What a Phage Tail Chaperone Asks of an Antibody

The target is a phage tail tube assembly chaperone from Pediococcus pentosaceus, and the sequence below may be only one domain of it. Proteins of this kind help phage tails assemble. The binder is an antibody Fv, a heavy-chain and a light-chain variable domain. Structures and outcomes alike were computed, never measured, so any binding effect described here is a prediction, and whether any of these designs really binds is unknown.

Target sequence: MAVKINAKILGINKPIEVKESNRNLKLAMKLQIKFAENSEIDSDDAMESITGLLEIEEATTEFISTVLRLNEKQQEELEDLDQEETGDLLQEVLSKLLHLDEAEDEDNGEPVKK

The site lies mostly on helices, with some loop residues toward the far end of the chain. It has two characters. One is greasy, with F35, L90, L94, L98 and L100. The other is acidic, with E20, E84, D88, E102 and E104. The polar side chains of Q32 and Q91 are also exposed there.

Starting design, heavy chain and light chain: VH: QVQLQHSGGGLEQPGGSLRISCAASGFFLLVRYMSWVRQAPGKGLQWVSTIDISSGDMHYADSVRGRFTVSRDTSKNMVYLQMNSLRVEDTALYYCVKQFVIPLFWGQGTLVTVSS VL: DIQMTQSPATLSVSPGETVTLSCRASQSKILGMAWYRHKAGQAPMILVSGLGIQFSGAPARFSGSGYGTEFTLTITSLQSEDFAVYYCLQPSSWRTTFGQGTKVEVK

Folding the sequences together gives this model.
Amino acid sequence: MAVKINAKILGINKPIEVKESNRNLKLAMKLQIKFAENSEIDSDDAMESITGLLEIEEATTEFISTVLRLNEKQQEELEDLDQEETGDLLQEVLSKLLHLDEAEDEDNGEPVKK
Amino acid sequence: QVQLQHSGGGLEQPGGSLRISCAASGFFLLVRYMSWVRQAPGKGLQWVSTIDISSGDMHYADSVRGRFTVSRDTSKNMVYLQMNSLRVEDTALYYCVKQFVIPLFWGQGTLVTVSS
Amino acid sequence: DIQMTQSPATLSVSPGETVTLSCRASQSKILGMAWYRHKAGQAPMILVSGLGIQFSGAPARFSGSGYGTEFTLTITSLQSEDFAVYYCLQPSSWRTTFGQGTKVEVK
């Protein structure tokens, strides 16, 4: 019904409860589509590439803000993150909402020891 | 635009080694996972290995664990697959894939052939 | 371990026909699964999600649906480029689990 998302990087100490609603799931799918749209552009045009990156970053922060129901202060914290930090938070949100890490098989693919 | 450029590949004998590589450009920091997916002749798509570009965490399919090593060079946006102790069944077209929940960006693949 | 089982394994049809492909997940918590078309000599192409949301660039003749553990891909009015292998896929952080594939071939 709901999942708990770690958003300590935004200064939120308690995990945020997020509903597994059709709305939230569709938001996650639409973000994936936005990312895929940039893979279909066969262009070396630097301006088009920059515009696409900006669109992805804006879509990403809007997705996170909407799903986590961030207030204005928390949105400011999100905007202050660097790109690696934003990517880490995005992965946390997606992995929890879509159950990406909850396989019945707990084999995580450890490297073989020599 | 995200582009995945393959290099390496070729013919090896069983027991030999090859290293294949993949260069990515674009939104590297937001898309954490790079994967190798292969297709042997007459077979379906098979996941081989994944590396988390940010943390460096590595994951392997059972069929390659202990023989293949995935690695990355974050300064060059490169991912490598070192294939040791090659077997005939490793013969396949190897795709480099940027994964965002699902495989979104696919390279064109590089052929690895293992035969006597 | 989540397994995706596709059916049928092979489907022989004529151009212009409408077909439905099936994918069954071993668990009902599969969210965000996707369908791919894989034509020989090309990288796989994303088509639709299990929720029916169409990926950009996918022809409108592809539609997806599903609930629980059962998912379908419908292709209306098959075109020549649709004779290919189709895969369903379970989303994961790092492990990618493909179904075994359904080959759609010309009758």
């Amino acid at each position: 019904m709901a999942v708990k998302i770690n958003a300590k990087i935004l200064g939120i100490n308690k995990p945020i409860e997020v509903k597994e609603s059709n709305r939230n799931l569709k938001l996650a799918m639409k973000l994936q589509i936005k990312f895929a749209e940039n893979s279909e552009i066969d262009s070396d045009d630097a301006m088009e590439s920059i515009t696409g990156l900006l669109e992805i970053e804006e879509a990403t922060t809007e997705f996170i803000s909407t799903v986590l129901r961030l207030n204005e202060k928390q949105q400011e914290e999100l905007e202050d993150l660097d790109q690696e930090e934003t990517g880490d938070l995005l992965q946390e949100v997606l992995s929890k909402l879509l159950h990406l890490d909850e396989a019945e098989d707990e084999d995580n693919g450890e490297p073989v020891k020599k | 635009q995200v582009q995945l450029q393959h290099s390496g590949g070729g013919l090896e004998q069983p027991g030999g080694s090859l290293r294949i590589s993949c260069a990515a450009s674009g939104f590297f920091l937001l898309v954490r996972y790079m994967s190798w997916v292969r297709q042997a002749p007459g077979k379906g798509l098979q996941w081989v290995s994944t590396i988390d570009i940010s943390s460096g965490d590595m994951h392997y399919a059972d069929s390659v664990r202990g023989r293949f090593t995935v690695s990355r060079d974050t300064s060059k946006n490169m991912v490598y697959l070192q294939m040791n102790s090659l077997r005939v069944e490793d013969t396949a077209l190897y795709y480099c894939v940027k994964q965002f929940v699902i495989p979104l960006f696919w390279g064109q693949g590089t052929l690895v052939t293992v035969s006597s | 371990d989540i397994q995706m089982t596709q059916s049928p394994a092979t489907l022989s049809v004529s151009p212009g026909e409408t077909v439905t492909l099936s994918c069954r997940a071993s668990q009902s918590k599969i969210l965000g699964m996707a369908w791919y078309r894989h034509k020989a000599g090309q990288a796989p192409m994303i088509l639709v999600s299990g929720l029916g949301i169409q990926f950009s660039g996918a022809p409108a003749r592809f539609s997806g649906s599903g609930y629980g553990t059962e998912f379908t891909l419908t292709i209306t009015s098959l075109q020549s480029e649709d004779f290919a292998v189709y895969y369903c896929l379970q989303p994961s952080s790092w492990r990618t689990t493909f179904g075994q594939g359904t080959k759609v071939e010309v009758k």

Residues are numbered straight along each chain, not by an antibody scheme. The starting design is the first baseline, and each variant adds its edits to the best design so far.

The first variant carried two heavy-chain edits, F27W in the first loop and F100W in the third. In terms of binding the target, they presumably make the binder inferior to the baseline. Heavy-chain F27 had rested on target F35, while heavy-chain F100 sat among target L31, Q32, F35, L90 and L94. The variant's modelled pose was too uncertain to show what replaced those contacts. Tryptophan is bulkier than phenylalanine, so crowding is a possible cause, but the two edits cannot be separated. The starting design stayed the baseline.

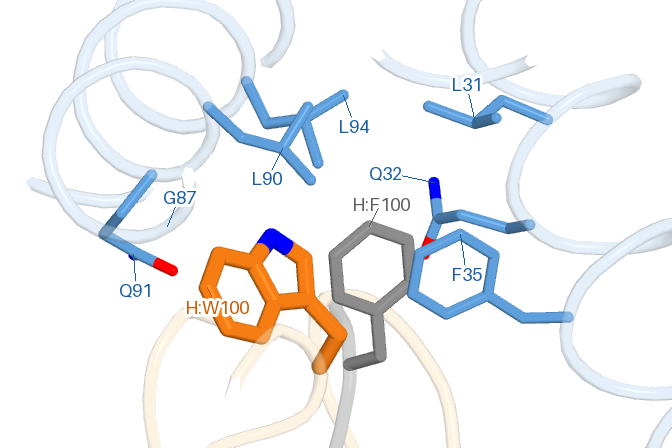
Heavy-chain F100W, with the old side chain in gray, the new one in orange and target residues, including F35, L90 and L94, in blue. In every panel, a dashed line is a polar contact in that particular model; the discussion ignores those that don't recur across predictions.

Next came two light-chain edits, I53F in the second loop and S92K in the third. It seems that this variant is predicted to bind the target less strongly than the baseline. Light-chain F53 still touched target K26 and M29 but no longer I33. Light-chain K92 gave up serine's hydrogen bond to the backbone of target L100 and formed a salt bridge with target E102. Across the interface, heavy-chain S54 lost its hydrogen bond to target E84, and heavy-chain L30 and V31 lost contacts with T86 and F35. The new charge pair may not have made up for those losses. The baseline did not change.

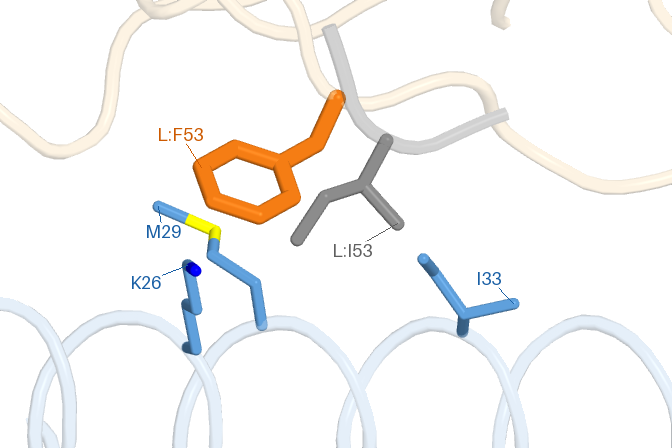
Light-chain I53F beside target residues K26, M29 and I33.

The following variant combined heavy-chain R32Y, in the first loop, with light-chain S49D and L51F, in and beside the second. One would expect it, compared with the baseline, to bind the target far more weakly. Heavy-chain R32 had made a salt bridge with target D88 and lain against Q91. Light-chain S49 had no steady contact, and light-chain L51 only skimmed target L25 and M29. No trustworthy pose emerged for the variant. Tyrosine carries no positive charge to pair with D88, which may be part of the loss. The starting design was kept.

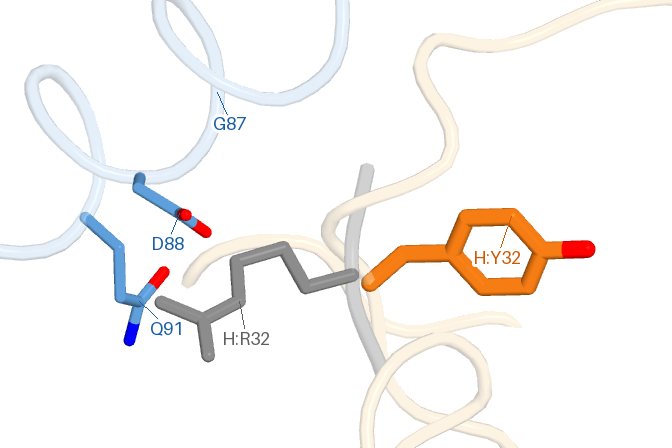
Heavy-chain R32Y near target residues G87, D88 and Q91.

Heavy-chain Y33L, in the first loop, was then paired with light-chain S92P. By prediction, the two edits render the binder less potent at binding the target. Heavy-chain Y33 had rested on target Q91, while leucine found no steady contact. Light-chain P92 touched target A103 but lost serine's hydrogen bond to the L100 backbone, and neighboring light-chain S93 lost its bond to D101. The backbones of heavy-chain V101 and I102 did gain hydrogen bonds to target Q32. Proline's side chain has no polar group to replace serine's, a plausible part of the cost. The baseline stood.

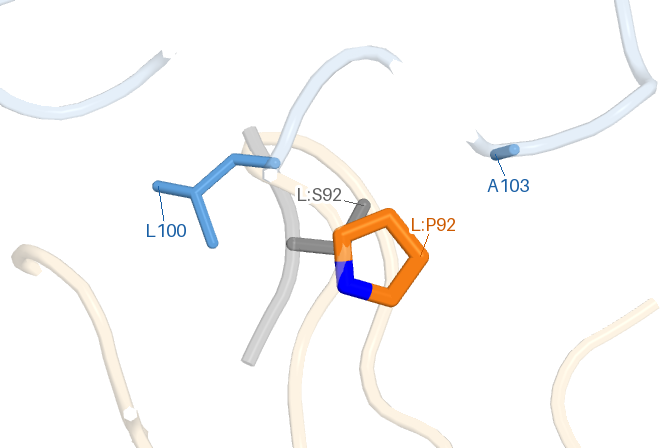
Light-chain S92P with target residues L100 and A103.

Another variant brought together heavy-chain F100Y and the light-chain edits L51P and S92R. As a result, predicted affinity toward the target is lost, and by a wide margin. Heavy-chain F100 had its greasy surroundings of target L31, F35, L90 and L94, light-chain L51 brushed L25 and M29, and light-chain S92 bonded to the L100 backbone. The new pose was too unsure to read. Tyrosine keeps the ring but adds a polar hydroxyl, which may be poorly matched to that greasy pocket, though the other edits could be as much to blame. The starting design remained the baseline.

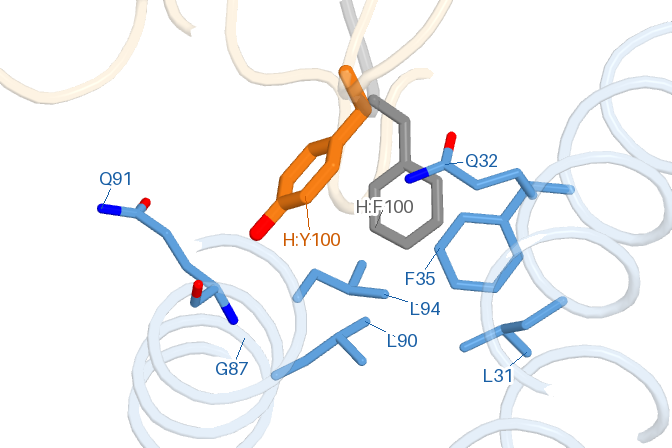
Heavy-chain F100Y among target residues including L31, F35, L90 and L94.

Two second-loop edits came next, heavy-chain H59L and light-chain Q54F. Of the two, the baseline and this variant, the better predicted binder of the target is the baseline. Both original residues sat at the margins, heavy-chain H59 grazing target G109 and light-chain Q54 grazing I33. With no dependable pose for the variant, the contacts do not explain the result. The baseline was unchanged.

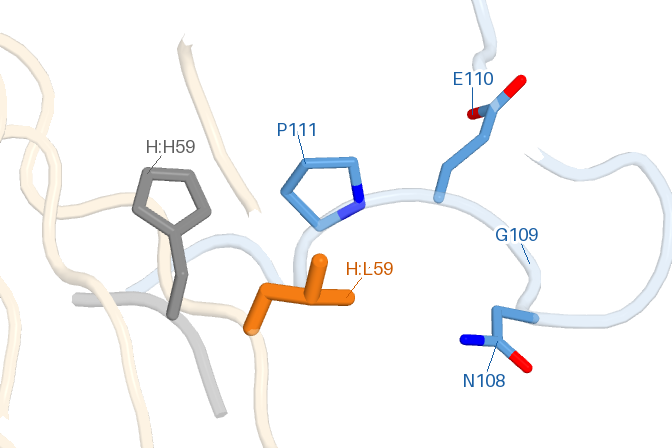
Heavy-chain H59L near target residues N108, G109, E110 and P111.

Heavy-chain V101P, in the third loop, was joined with light-chain F55H, in the second. In terms of binding the target, the pair presumably makes the binder superior to the baseline. Heavy-chain P101 kept target Q32 and L100 but let go of L94 and L98. Light-chain H55 moved from target Q32 and I33 to A36. Elsewhere, heavy-chain Q3 met target S43, and heavy-chain L29 touched E84 while its backbone hydrogen-bonded to Q83. Those additions may have outweighed the thinner contact at position 101, but the edits cannot be ranked. This variant became the new baseline.

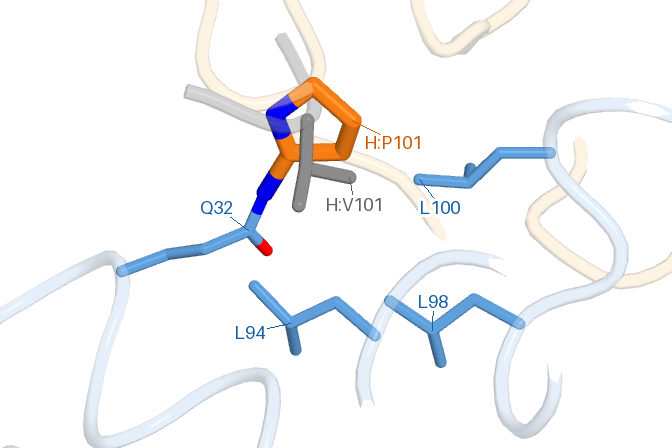
Heavy-chain V101P with target residues Q32, L94, L98 and L100.

On that design, heavy-chain P101E was combined with light-chain L51V. It seems that this variant is predicted to bind the target much less strongly than the baseline. Heavy-chain P101 had rested on target Q32 and L100, and light-chain L51 on M29. The new contacts could not be placed with confidence. A negative charge is an awkward neighbor for greasy L94, L98 and L100, which may account for some of the drop. The baseline held.

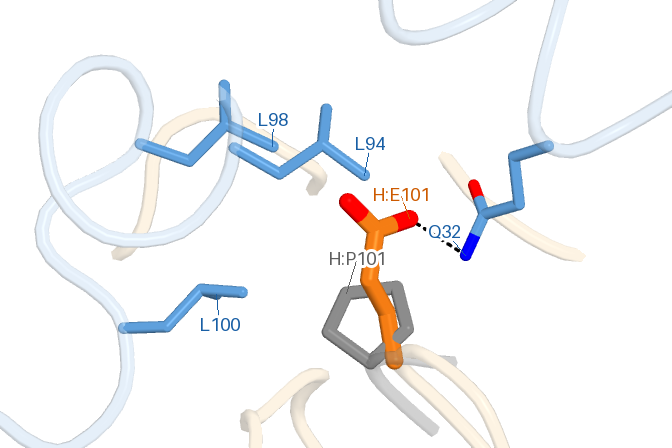
Heavy-chain P101E near target residues Q32, L94, L98 and L100.

Two light-chain edits followed, I30R in the first loop and S92Q in the third. One would expect this variant, compared with the baseline, to bind the target far more weakly. Light-chain I30 had lain against target L98, and light-chain S92 only brushed L100. The variant's pose was unreliable, so the contacts leave the size of the drop unexplained. It was not carried forward.

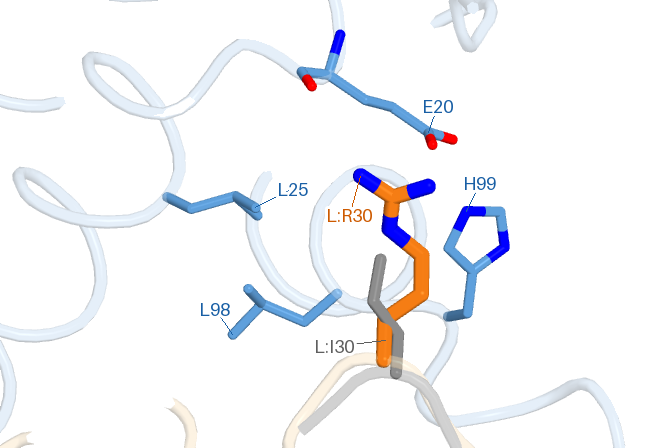
Light-chain I30R, laid onto the earlier design's pose, near target residues E20, L25, L98 and H99.

Heavy-chain D52Y, in the second loop, then arrived with light-chain I30R and W94N. Together they render the binder more potent, by prediction, at binding the target. Heavy-chain D52 had made no steady contact, whereas tyrosine hydrogen-bonded to target D88 and lay against Q91. Light-chain R30 formed a salt bridge with target E20 and a hydrogen bond to H99. Light-chain N94 merely grazed E104, as tryptophan had. The pose shifted, bringing heavy-chain F27 to target N38 and S39 but costing heavy-chain Q3 its contact with S43. Trading a negative charge for a neutral side chain, and a greasy one for a positive, plausibly suits this acidic target. The arginine had also been in the previous, much weaker variant, so its own share is unsettled. This design became the baseline.

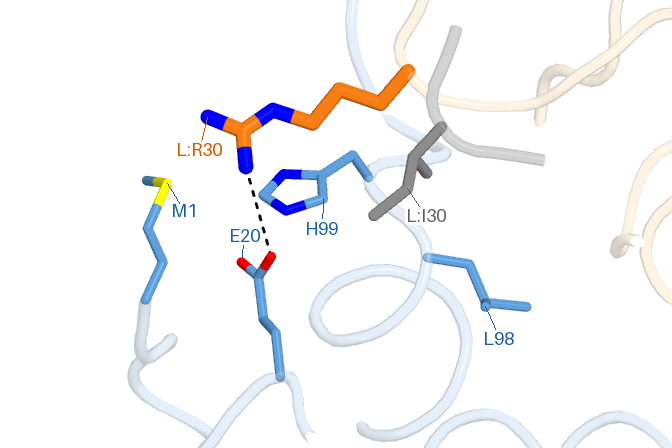
Light-chain I30R with target residues M1, E20, L98 and H99.

Heavy-chain F100L was next combined with light-chain I53F and S92K. As a result, predicted affinity toward the target is gained. Heavy-chain L100 held on to target F35, L90 and L94 while giving up L31 and Q32. Light-chain F53 had no steady contact, and light-chain K92 lay against target E104. Heavy-chain L104 reached F35, and light-chain S93 hydrogen-bonded to Q91, while heavy-chain F27 let go of F35, N38 and S39. Leucine is smaller than phenylalanine but still greasy, which may be enough for this pocket. The two light-chain edits had accompanied a loss on the starting design, so the gain may depend on the leucine, the altered background or both. This variant became the baseline.

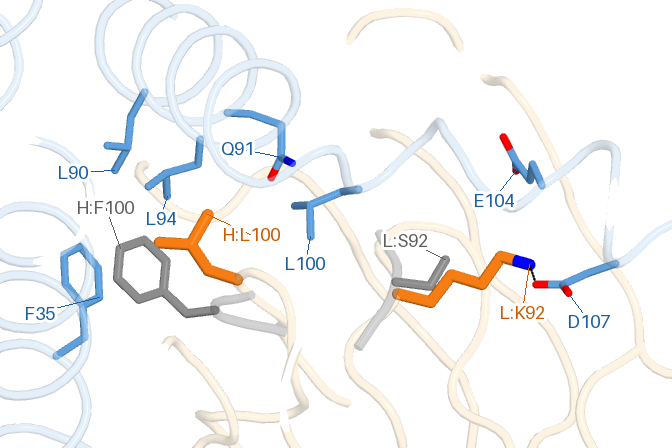
Heavy-chain F100L and light-chain S92K, with target residues including F35, L90, L94 and E104.

The next variant held heavy-chain L30Y and S54T, in the first and second loops, and light-chain G52D. Of the two, the baseline and this variant, the better predicted binder of the target is the baseline. Heavy-chain Y30 spread over target F35, I56, E57, Q83, T86 and G87, where leucine had met only Q83 and T86. Heavy-chain T54 kept serine's hydrogen bond to D88. Light-chain position 52 had no steady contact before or after. Heavy-chain L104 lost F35, and light-chain R30 lost H99. The broader reach of Y30 makes the contacts a poor explanation for this outcome. The baseline stayed.

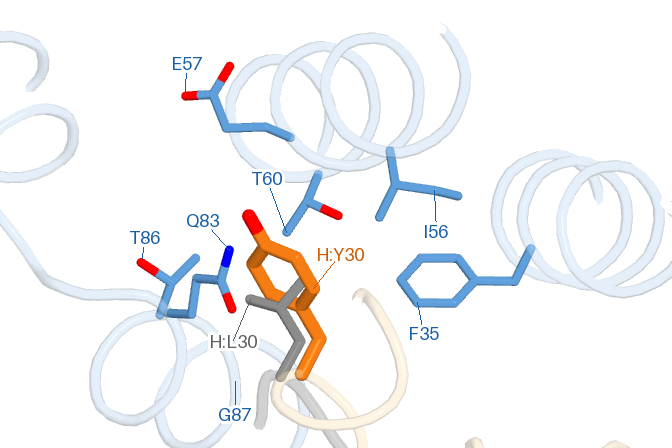
Heavy-chain L30Y with target residues including F35, I56, Q83 and T86.

Heavy-chain P101N was then grouped with light-chain L51M and G52P. In terms of binding the target, they presumably make the binder about on par with the baseline. Heavy-chain N101 kept target L100 and added a hydrogen bond to Q32. Light-chain M51 only grazed M29, where leucine had rested on Q32 and L98. Light-chain P52 made no steady contact, and light-chain S93 lost its bond to Q91. Gains and losses may simply have cancelled. The baseline was retained.

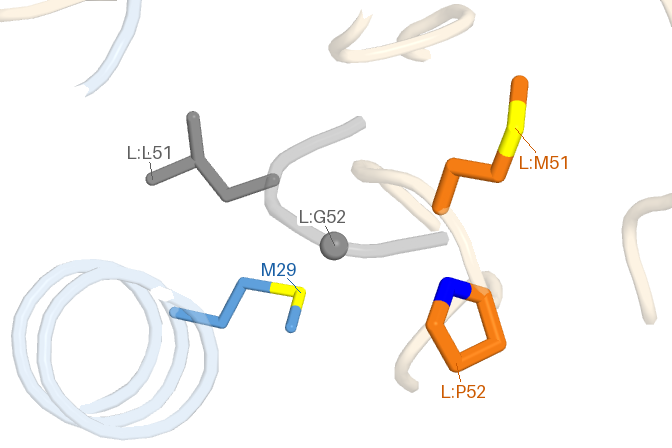
Light-chain L51M and G52P near target residue M29, with the old binder laid onto the new pose.

Heavy-chain S54H and light-chain K29H, the latter in the first loop, made up the next variant. It seems that it is predicted to bind the target much less strongly than the baseline. Heavy-chain H54 still hydrogen-bonded to target D88, but heavy-chain Y52 lost its own bond to that residue. Light-chain H29 grazed L100 where lysine had grazed A103. The bulkier histidine may have disturbed the arrangement around D88, though the lysine change could also matter. Neither edit was carried forward.

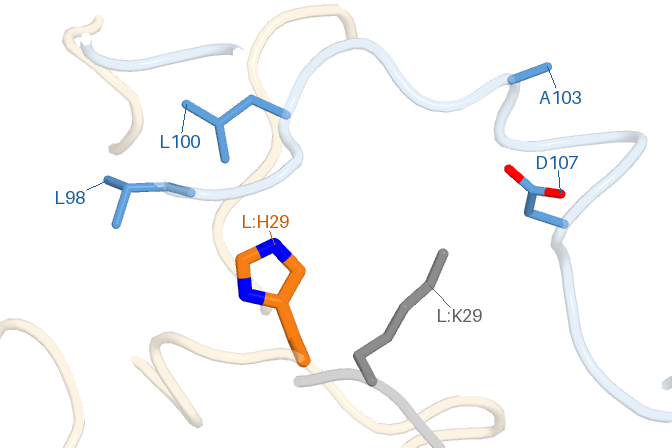
Light-chain K29H near target residues L98, L100, A103 and D107.

Two heavy-chain edits came after that, G26E in the first loop and L104R in the third. One would expect this variant, compared with the baseline, to bind the target far more weakly. Heavy-chain G26 had just grazed target Q83, and heavy-chain L104 had rested on Q32 and F35. The variant gave no dependable pose. A charged arginine is a poor match for greasy F35, a likely contributor. The baseline was kept.

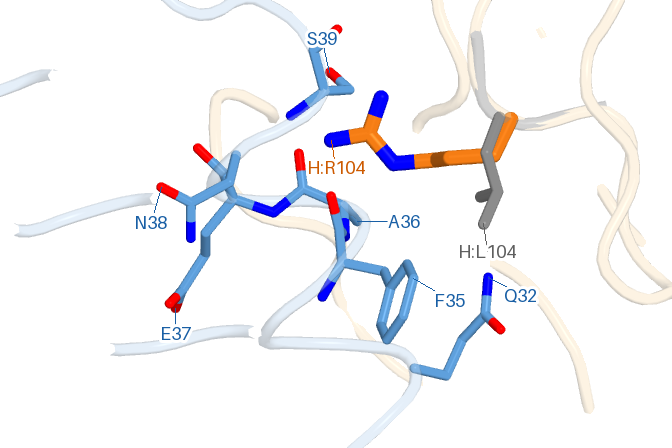
Heavy-chain L104R, laid onto the earlier design's pose, with target residues including Q32, F35 and S39.

Heavy-chain Y33F was combined with light-chain L31Y and S56A, in the first and second loops. By prediction, the trio renders the binder neither more nor less potent at binding the target. Heavy-chain F33 still rested on target Q91. Light-chain Y31 lay against M29 and hydrogen-bonded to Q32, where leucine had only grazed L98 and L100. Light-chain position 56 had no steady contact either way, and light-chain R30 lost H99. Since phenylalanine kept the contact with Q91, tyrosine's hydroxyl may matter little at position 33. The baseline remained.

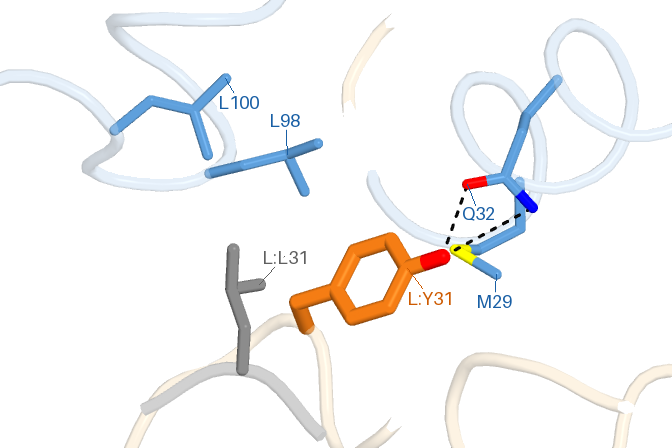
Light-chain L31Y with target residues M29, Q32, L98 and L100.

The last variant changed neighbors in the heavy-chain third loop, P101V and I102T. As a result, predicted affinity toward the target is gained. Heavy-chain V101, the residue the starting design had here, rested on target Q32, L94, L98 and L100, and its backbone hydrogen-bonded to Q32. Heavy-chain T102 bonded to Q32 through both backbone and side chain, where isoleucine had barely met it. Heavy-chain F27 and L30 reached F35, while heavy-chain L104 left it and light-chain R30 lost H99. Greasy valine facing leucines and polar threonine facing glutamine are both sensible matches. This variant was carried forward.

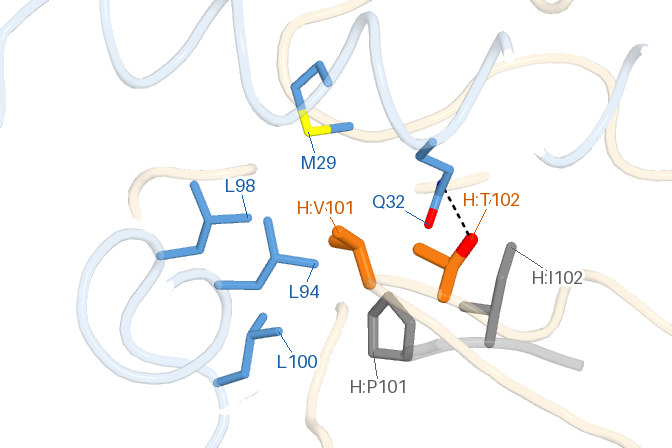
Heavy-chain P101V and I102T with target residues M29, Q32, L94, L98 and L100.

That makes it the best design overall, and it is predicted to bind far better than the starting design.

Final design, heavy chain and light chain: VH: QVQLQHSGGGLEQPGGSLRISCAASGFFLLVRYMSWVRQAPGKGLQWVSTIYISSGDMHYADSVRGRFTVSRDTSKNMVYLQMNSLRVEDTALYYCVKQLVTPLFWGQGTLVTVSS VL: DIQMTQSPATLSVSPGETVTLSCRASQSKRLGMAWYRHKAGQAPMILVSGLGFQHSGAPARFSGSGYGTEFTLTITSLQSEDFAVYYCLQPKSNRTTFGQGTKVEVK

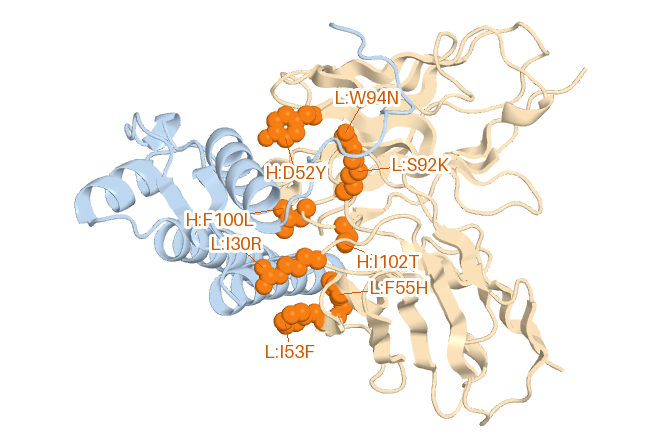
The whole final complex, with the target in pale blue, the binder in pale orange and the side chains that differ from the start as orange spheres.

What does this target want from a binder? Every variant combined edits, so these lessons are what the predictions favor, not proven rules.

The greasy center is held by the heavy-chain third loop. Position 100 should be greasy and not too large: leucine appeared in a gain, while tryptophan and tyrosine appeared only in losses. Position 101 tolerated valine, proline and asparagine, but glutamate came with a large drop. Threonine at 102 suits target Q32, and position 104 is better left greasy than charged.

Around target D88, the favored set is heavy-chain R32 for its charge, Y52 for its hydrogen bond and a small serine at 54. Heavy-chain position 33 looks best aromatic, since phenylalanine held level with tyrosine while leucine accompanied a loss.

On the light chain, positive side chains can answer the target's acids. In the final model, K29 pairs with E102, R30 pairs with E20, and K92 bonds to the backbone of E102. Yet R30 and K92 each also appeared in a weaker variant, so their value may depend on the rest of the design. Light-chain position 51 is safest as leucine: methionine held level, while phenylalanine, proline and valine all sat in much weaker variants.

The main things to avoid are charge in the greasy center, lost positive charge opposite D88, and the assumption that more contact means better binding. Heavy-chain Y30 touched more of the target, and its variant was still predicted to be weaker.